Interviewer: Which surface of the target does this binder cover?

Designer: A largely hydrophobic beta-sheet face, with a neighbouring loop and strand edge, on a cupin-superfamily protein from Alphaproteobacteria annotated as mannose-6-phosphate isomerase-like. Every structure and outcome here reflects a computer prediction of the interface, not a laboratory measurement.

Interviewer: The target sequence is: MRLLLALAGGSLAHFELPAGAVSHAVTHRTVEELWYVVAGAARLWRRAGSEERIEPLAPGTAVTIPLGTAFQFRAEGDEPFAFVAVTMPPWPGADEAVAVEGPWTATVSAGR

The starting binder, a 75-residue minibinder with a short strand and three helices, is: STVRLTKKDFEEGFEFLKENIDDFKKGKIKEIDEAFKDAKNDEGIKKVIYIAIMYILFKENGGDVDAVKKIVDKM

In silico complex, binder last:
């Protein structure tokens, strides 16, 4: 994750997942997020309470990650998957993400 | 929630950039803070997103509004 800017009400960040990579499955302690996909393709798993969905992501798609949502994403195809994220309130640091059990085995070593 | 943004949404974002150019130069955009409170429906989600994207484009292009317009026109 590359933090681009912090404002009073939120942060802007850029995230990129290598081609074919799978993120950690996490939930956040304090922030909710809005994503806007800028490159590549992915699948996004989200679970909130009893509701659970897996959806494809492509450039031009925006999604919400409400507070307390468990999520995991995986890049598909031969290109990196990238999105811009708004976190609300501002991103507080490395302790924000909490590991959860997700549908896929993560392939990245750190971060989200 | 999942929504699609269109070129019209980013054209609205560009109009917002022009109307609030001083805020963008300062990096303090009061209306985006207010929009965070209203990002509960598709319209509010889109507004937060297109303002954020205009801010990124503005900064990445050294504050050149004409460069941002060319990018928006190609969306």

Each design is compared with the parent, the best so far. Binder I53, in helix 3, rests on target Y36 and V84. What happens to binding with I to P at position 53?

Designer: It probably deteriorates, and the model cannot place the binder with confidence. Proline lacks a backbone NH and tends to kink helices, so it may distort one that lies across the target's sheet.

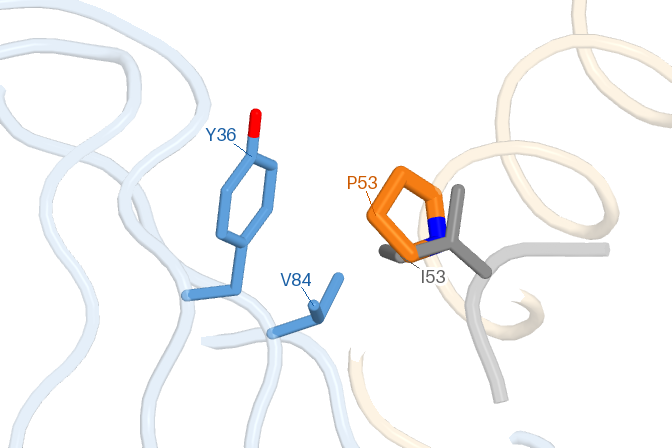
I to P at binder position 53 near target Y36 and V84, with the old side chain gray, the new one orange and target residues blue. Throughout, dashed lines are the polar contacts of just the one model drawn; the description keeps to bonds found in a majority of the models.

Interviewer: Take I to Y at that same position 53, plus V to I at position 3, where the binder's strand pairs with the backbone of target A62. Is that likely to be harmful?

Designer: No, likely beneficial, and this becomes the parent. I3 keeps the backbone pairing, Y53 lies against target V38 and V84, and binder Y55 picks up target L12. The ring may cover more of the sheet, though neither edit can be credited alone.

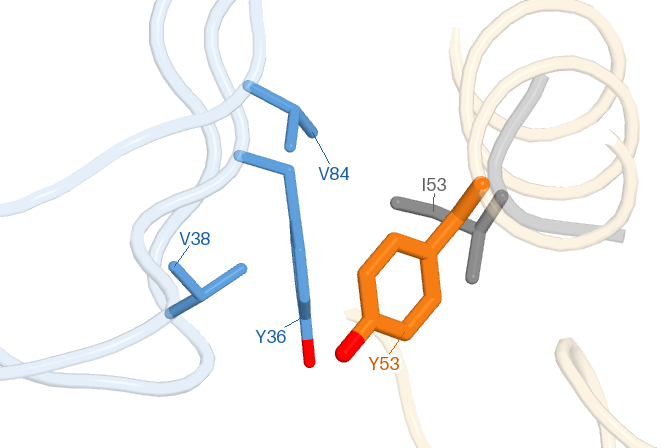
I to Y at binder position 53, with target Y36, V38 and V84.

Interviewer: Binder A52, in helix 3, sits against target L12. Is A to F at position 52 better, worse or the same as the parent?

Designer: Far worse in the prediction, with no reliable pose. Alanine lets the helix approach closely, and a phenyl ring probably has no room there.

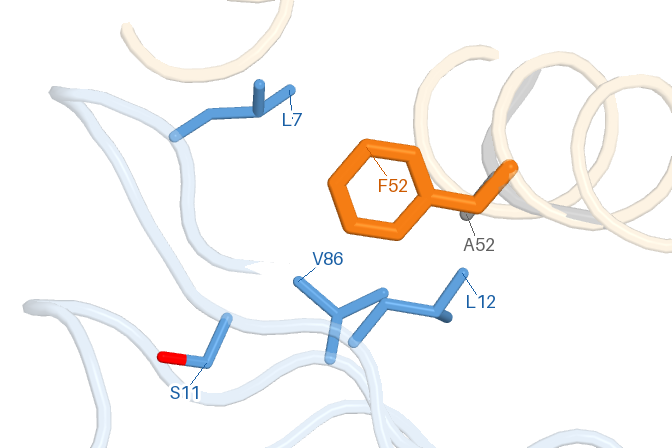
A to F at binder position 52, with target L7, S11, L12 and V86.

Interviewer: Binder F36, in helix 2, covers target G9, G10, V86 and M88. Assume F to N at position 36. Is binding predicted to drop?

Designer: Yes, sharply, and the placement becomes uncertain. Glycines leave the loop's backbone open to a flat ring, with greasy side chains alongside. A smaller, polar asparagine probably cannot fill that space.

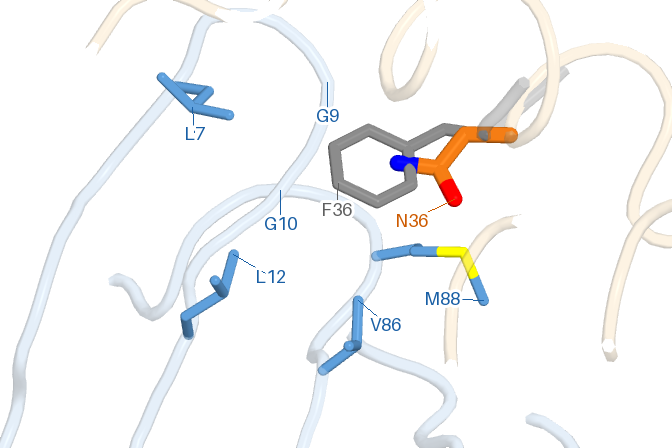
F to N at binder position 36, laid onto the parent's pose, with target L7, G9, G10, L12, V86 and M88.

Interviewer: What happens with F to S at position 36 and A to L at position 52, changing both the ring on that glycine loop and the alanine against target L12?

Designer: Binding probably deteriorates greatly, again without a dependable pose. Serine could leave a cavity and leucine could crowd the sheet, but this design cannot separate those effects.

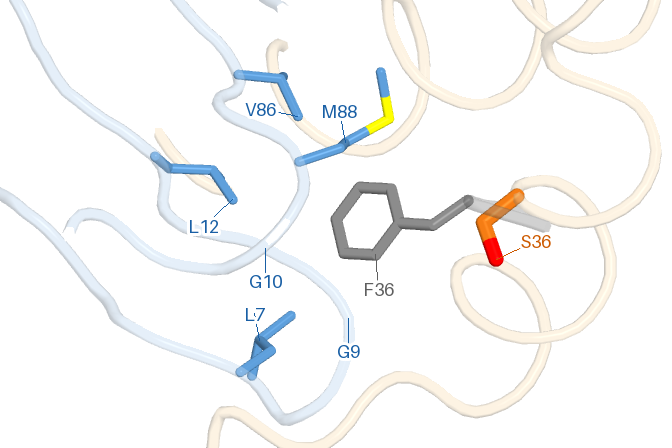
F to S at binder position 36, laid onto the parent's pose, with target L7, G9, G10, L12, V86 and M88.

Interviewer: Is F to H at position 36 likely to be harmful, alongside E to I at position 60, where the binder's helix 3 grazes target R2?

Designer: Yes, likely very harmful, and no convincing complex emerges. Histidine keeps a ring but is more polar, while isoleucine removes a negative charge near an arginine. Either could matter, though every replacement for binder F36 so far is less hydrophobic and belongs to a design that fares badly.

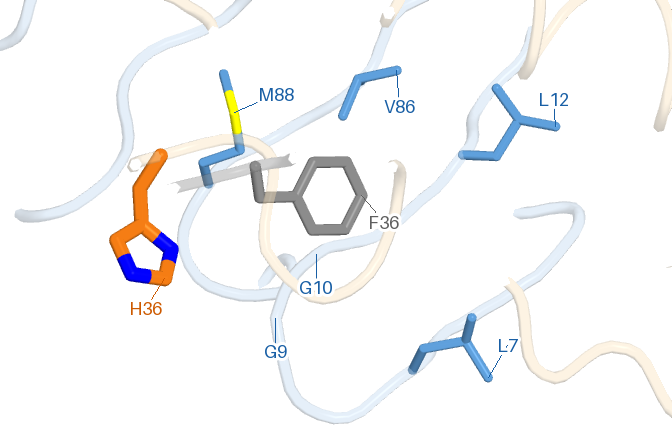
F to H at binder position 36, with target L7, G9, G10, L12, V86 and M88.

Interviewer: The binder's last residue, M75, only brushes target Y36. How does M to Y at position 75 compare with the parent?

Designer: It is predicted to be far worse, with no settled binding arrangement. So light a contact doesn't explain that result.

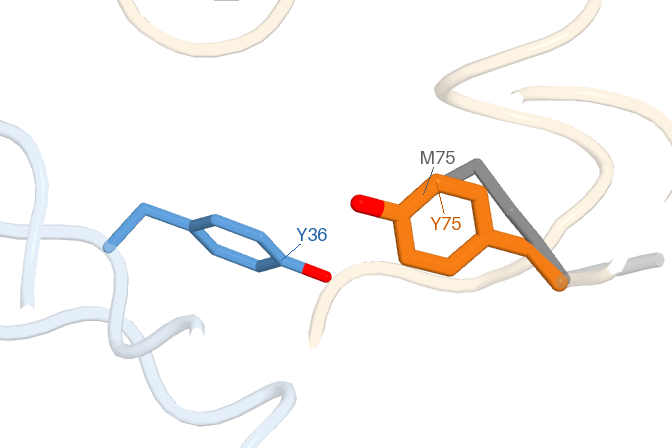
M to Y at binder position 75, with target Y36.

Interviewer: Binder I56, in helix 3, touches target L4, L12 and V84. Assume I to Y at position 56. Is binding predicted to drop?

Designer: No, it's predicted to rise substantially, making this the parent. Y56 keeps target L4 and V84, gives up L12, and reaches H14 and V38. The longer ring probably spans the sheet better, with its polar tip suited to a histidine neighbour. Elsewhere, binder S1 adds a hydrogen bond to target T64, and binder I29 and A39 meet target L5 and M88, respectively. Binder L5 leaves target Y36, and binder Y53 leaves V84.

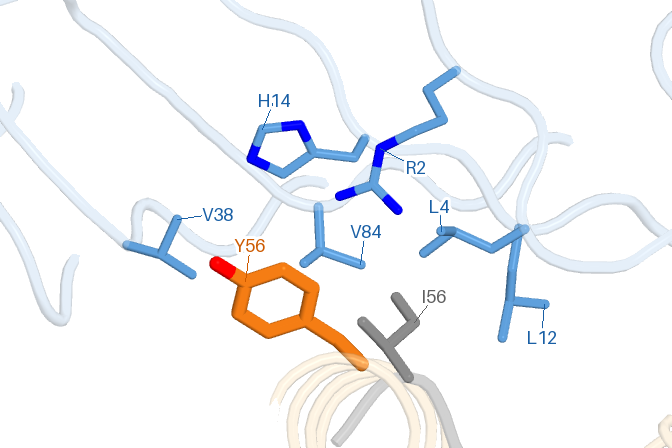
I to Y at binder position 56, with target R2, L4, L12, H14, V38 and V84.

Interviewer: Binder I32, in helix 2, leans on target L7. What happens with I to Y at position 32?

Designer: Binding probably improves, and the edit carries forward into the parent. Y32 holds target L7 and extends to L12, plausibly burying more hydrophobic surface where loop meets sheet. Binder I49 also gains target A62, while binder I29 loses target L5.

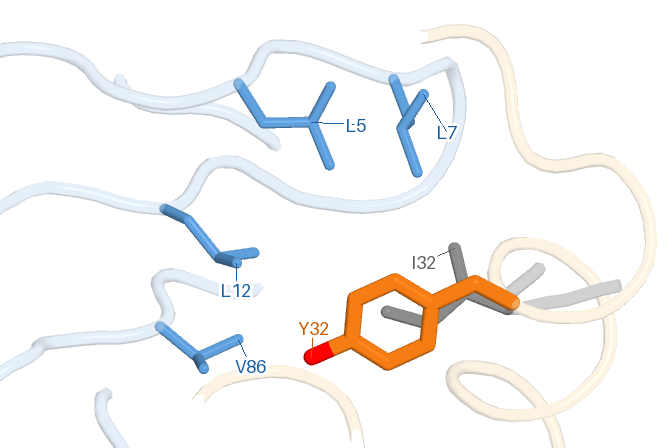
I to Y at binder position 32, with target L5, L7, L12 and V86.

Interviewer: Binder A52 still faces target L12. Is A to L at position 52, by itself, likely to be harmful?

Designer: Yes, likely very harmful. L52 contacts target V86 instead, and binder Y32, A39 and I49 lose target L12, M88 and A62, respectively. Leucine suits a greasy surface chemically, but here its bulk seems to unseat the neighbours.

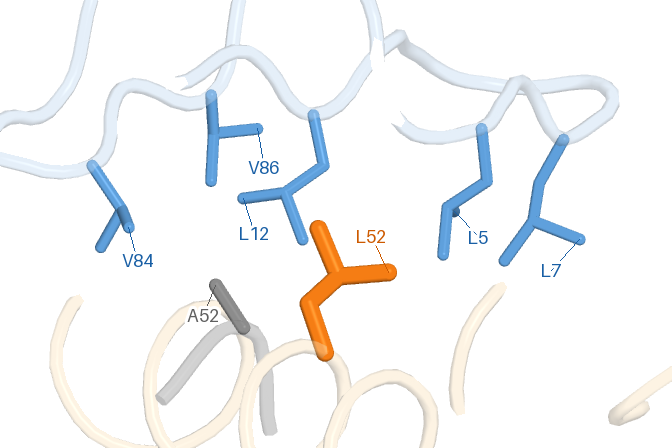
A to L at binder position 52, with target L5, L7, L12, V84 and V86.

Interviewer: Binder D33, in helix 2, touches target L7 and A8 and hydrogen bonds to the backbone of A8 and G9. Is D to A at position 33 better, worse or the same?

Designer: Far worse, by prediction. A33 merely skims target L7, and the hydrogen bonds vanish. Binder Y32 gains target L5 and binder F36 gains V86, while binder I49 loses A62. The carboxylate probably anchors the loop through its backbone NH groups, which a methyl group cannot do.

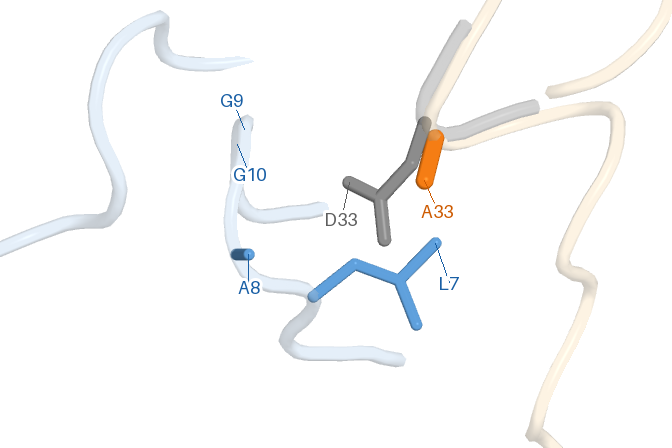
D to A at binder position 33, with target L7, A8, G9 and G10.

Interviewer: Binder R4, just past the strand, hydrogen bonds to the backbone of target G60, and binder Y53 lies on target Y36 and V38. Assume R to Y at position 4 and Y to F at position 53. Is binding predicted to drop?

Designer: Yes, steeply. Y4 loses the hydrogen bond and makes only glancing contact with target G60 and T61, whereas F53 keeps its partners. Binder Y32 and I49 lose target L12 and A62, though binder F36 gains V86. That makes the arginine's loss the more obvious suspect, but the missing hydroxyl at position 53 could also matter.

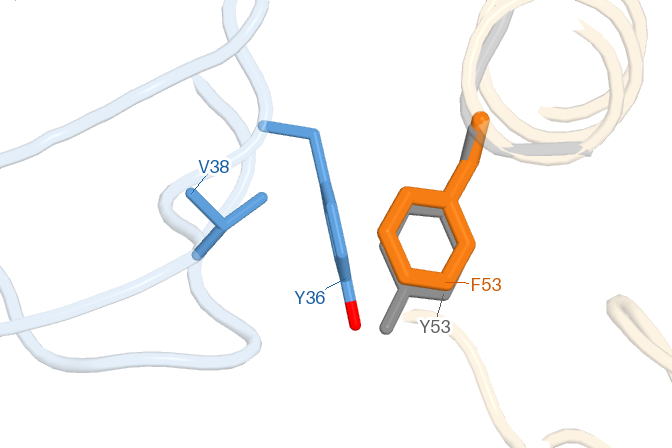
Y to F at binder position 53, with target Y36 and V38.

Interviewer: Binder F10, in helix 1, meets target Y36, and binder K28, in a loop, is just within reach of target L7. What happens with F to P at position 10 and K to R at position 28?

Designer: Binding probably deteriorates a great deal. P10 has no lasting target contact, and R28 stays as peripheral as the lysine. Binder L5 and F36 pick up target Y36 and V86, while binder I49 loses A62. Proline removes an aromatic contact and may disrupt the helix, so it is the likelier cause, though it isn't isolated.

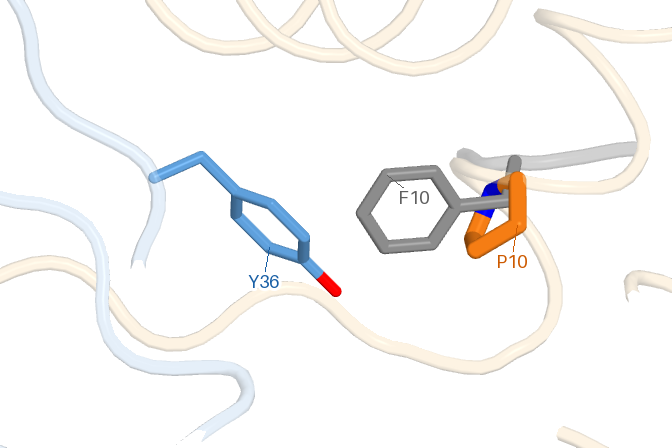
F to P at binder position 10, with target Y36.

Interviewer: Binder A39, in the loop after helix 2, nestles against target M88. Is A to S at position 39 likely to be harmful?

Designer: Yes, likely severely so. S39 hardly reaches M88, and binder Y32 and I49 again lose target L12 and A62 as binder F36 gains V86. A hydroxyl may be unwelcome beside methionine, though that only partly explains so large an effect.

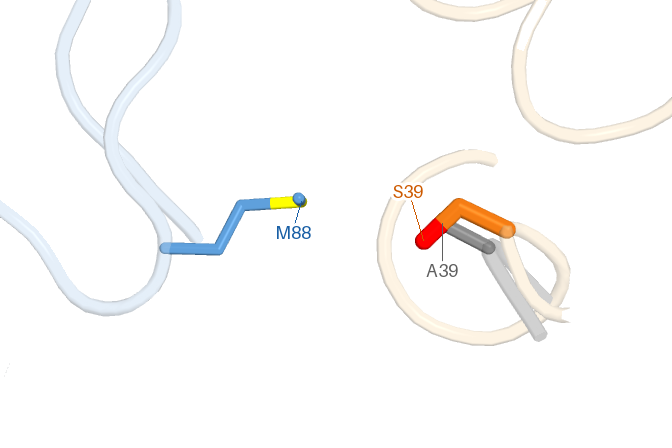
A to S at binder position 39, with target M88.

Interviewer: How does A to I at position 52, the binder's alanine against target L12, compare with the parent?

Designer: It is computed to be far worse. I52 keeps target L12 and adds V86, which binder F36 also gains. But F36 loses target L7, and binder D33 loses its packing and hydrogen bond with target A8. As with phenylalanine and leucine, there seems to be too little room, so a new local contact comes at the neighbours' expense.

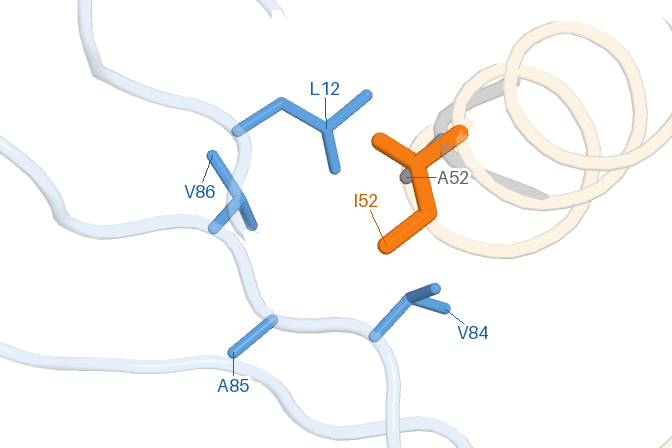
A to I at binder position 52, with target L12, V84, A85 and V86.

Interviewer: Binder T2, in the strand, hydrogen bonds to target R46 and E55 and rests on V63. Assume T to V at position 2. Is binding predicted to drop?

Designer: No, it's predicted to stay about level, and the parent is kept. V2 loses those hydrogen bonds and only lightly touches target R46, E55, T61, A62 and V63. Valine has threonine's branched shape and suits a strand, so backbone pairing may matter more here than the hydroxyl.

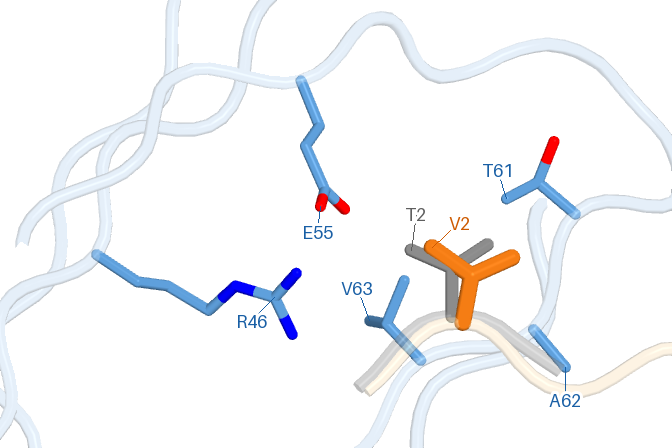
T to V at binder position 2, with target R46, E55, T61, A62 and V63.

Interviewer: Which design is best overall?

Designer: The one with V to I at position 3 and I to Y at positions 32, 53 and 56. Its modelled interface is confident, and it is predicted to bind far better than the start.

Its sequence is: STIRLTKKDFEEGFEFLKENIDDFKKGKIKEYDEAFKDAKNDEGIKKVIYIAYMYYLFKENGGDVDAVKKIVDKM

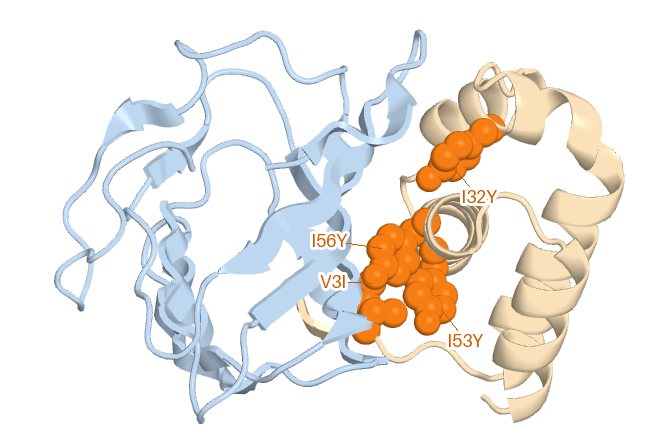
The whole final complex, with the target pale blue, the binder pale orange and side chains that differ from the start as orange spheres.

Interviewer: What does this target want from a binder?

Designer: The predictions favor hydrophobic cover across the sheet, with polar anchors at its edges. In helix 3, binder I45, V48 and I49 cover the patch around target L34, and Y53, Y55 and Y56 spread aromatic rings over the sheet. Tyrosine at 56 gives the clearest predicted gain, and binder E60 forms a salt bridge with target R2.

Along the target's L7 to G10 loop, they favor binder Y32, a hydrogen-bond acceptor such as D33, and a hydrophobic ring at 36. On the other side, the binder's strand pairs with target A62 and T64, tolerating threonine or valine at position 2. Binder R4 and F10 look worth keeping, on evidence from combined edits.

Small, nonpolar alanine is favored at binder positions 39 and 52. The predictions argue against bulk at 52, polar replacements at 36 or 39, stripping the carboxylate from 33, proline in the contacting helices and, for unclear reasons, tyrosine at 75.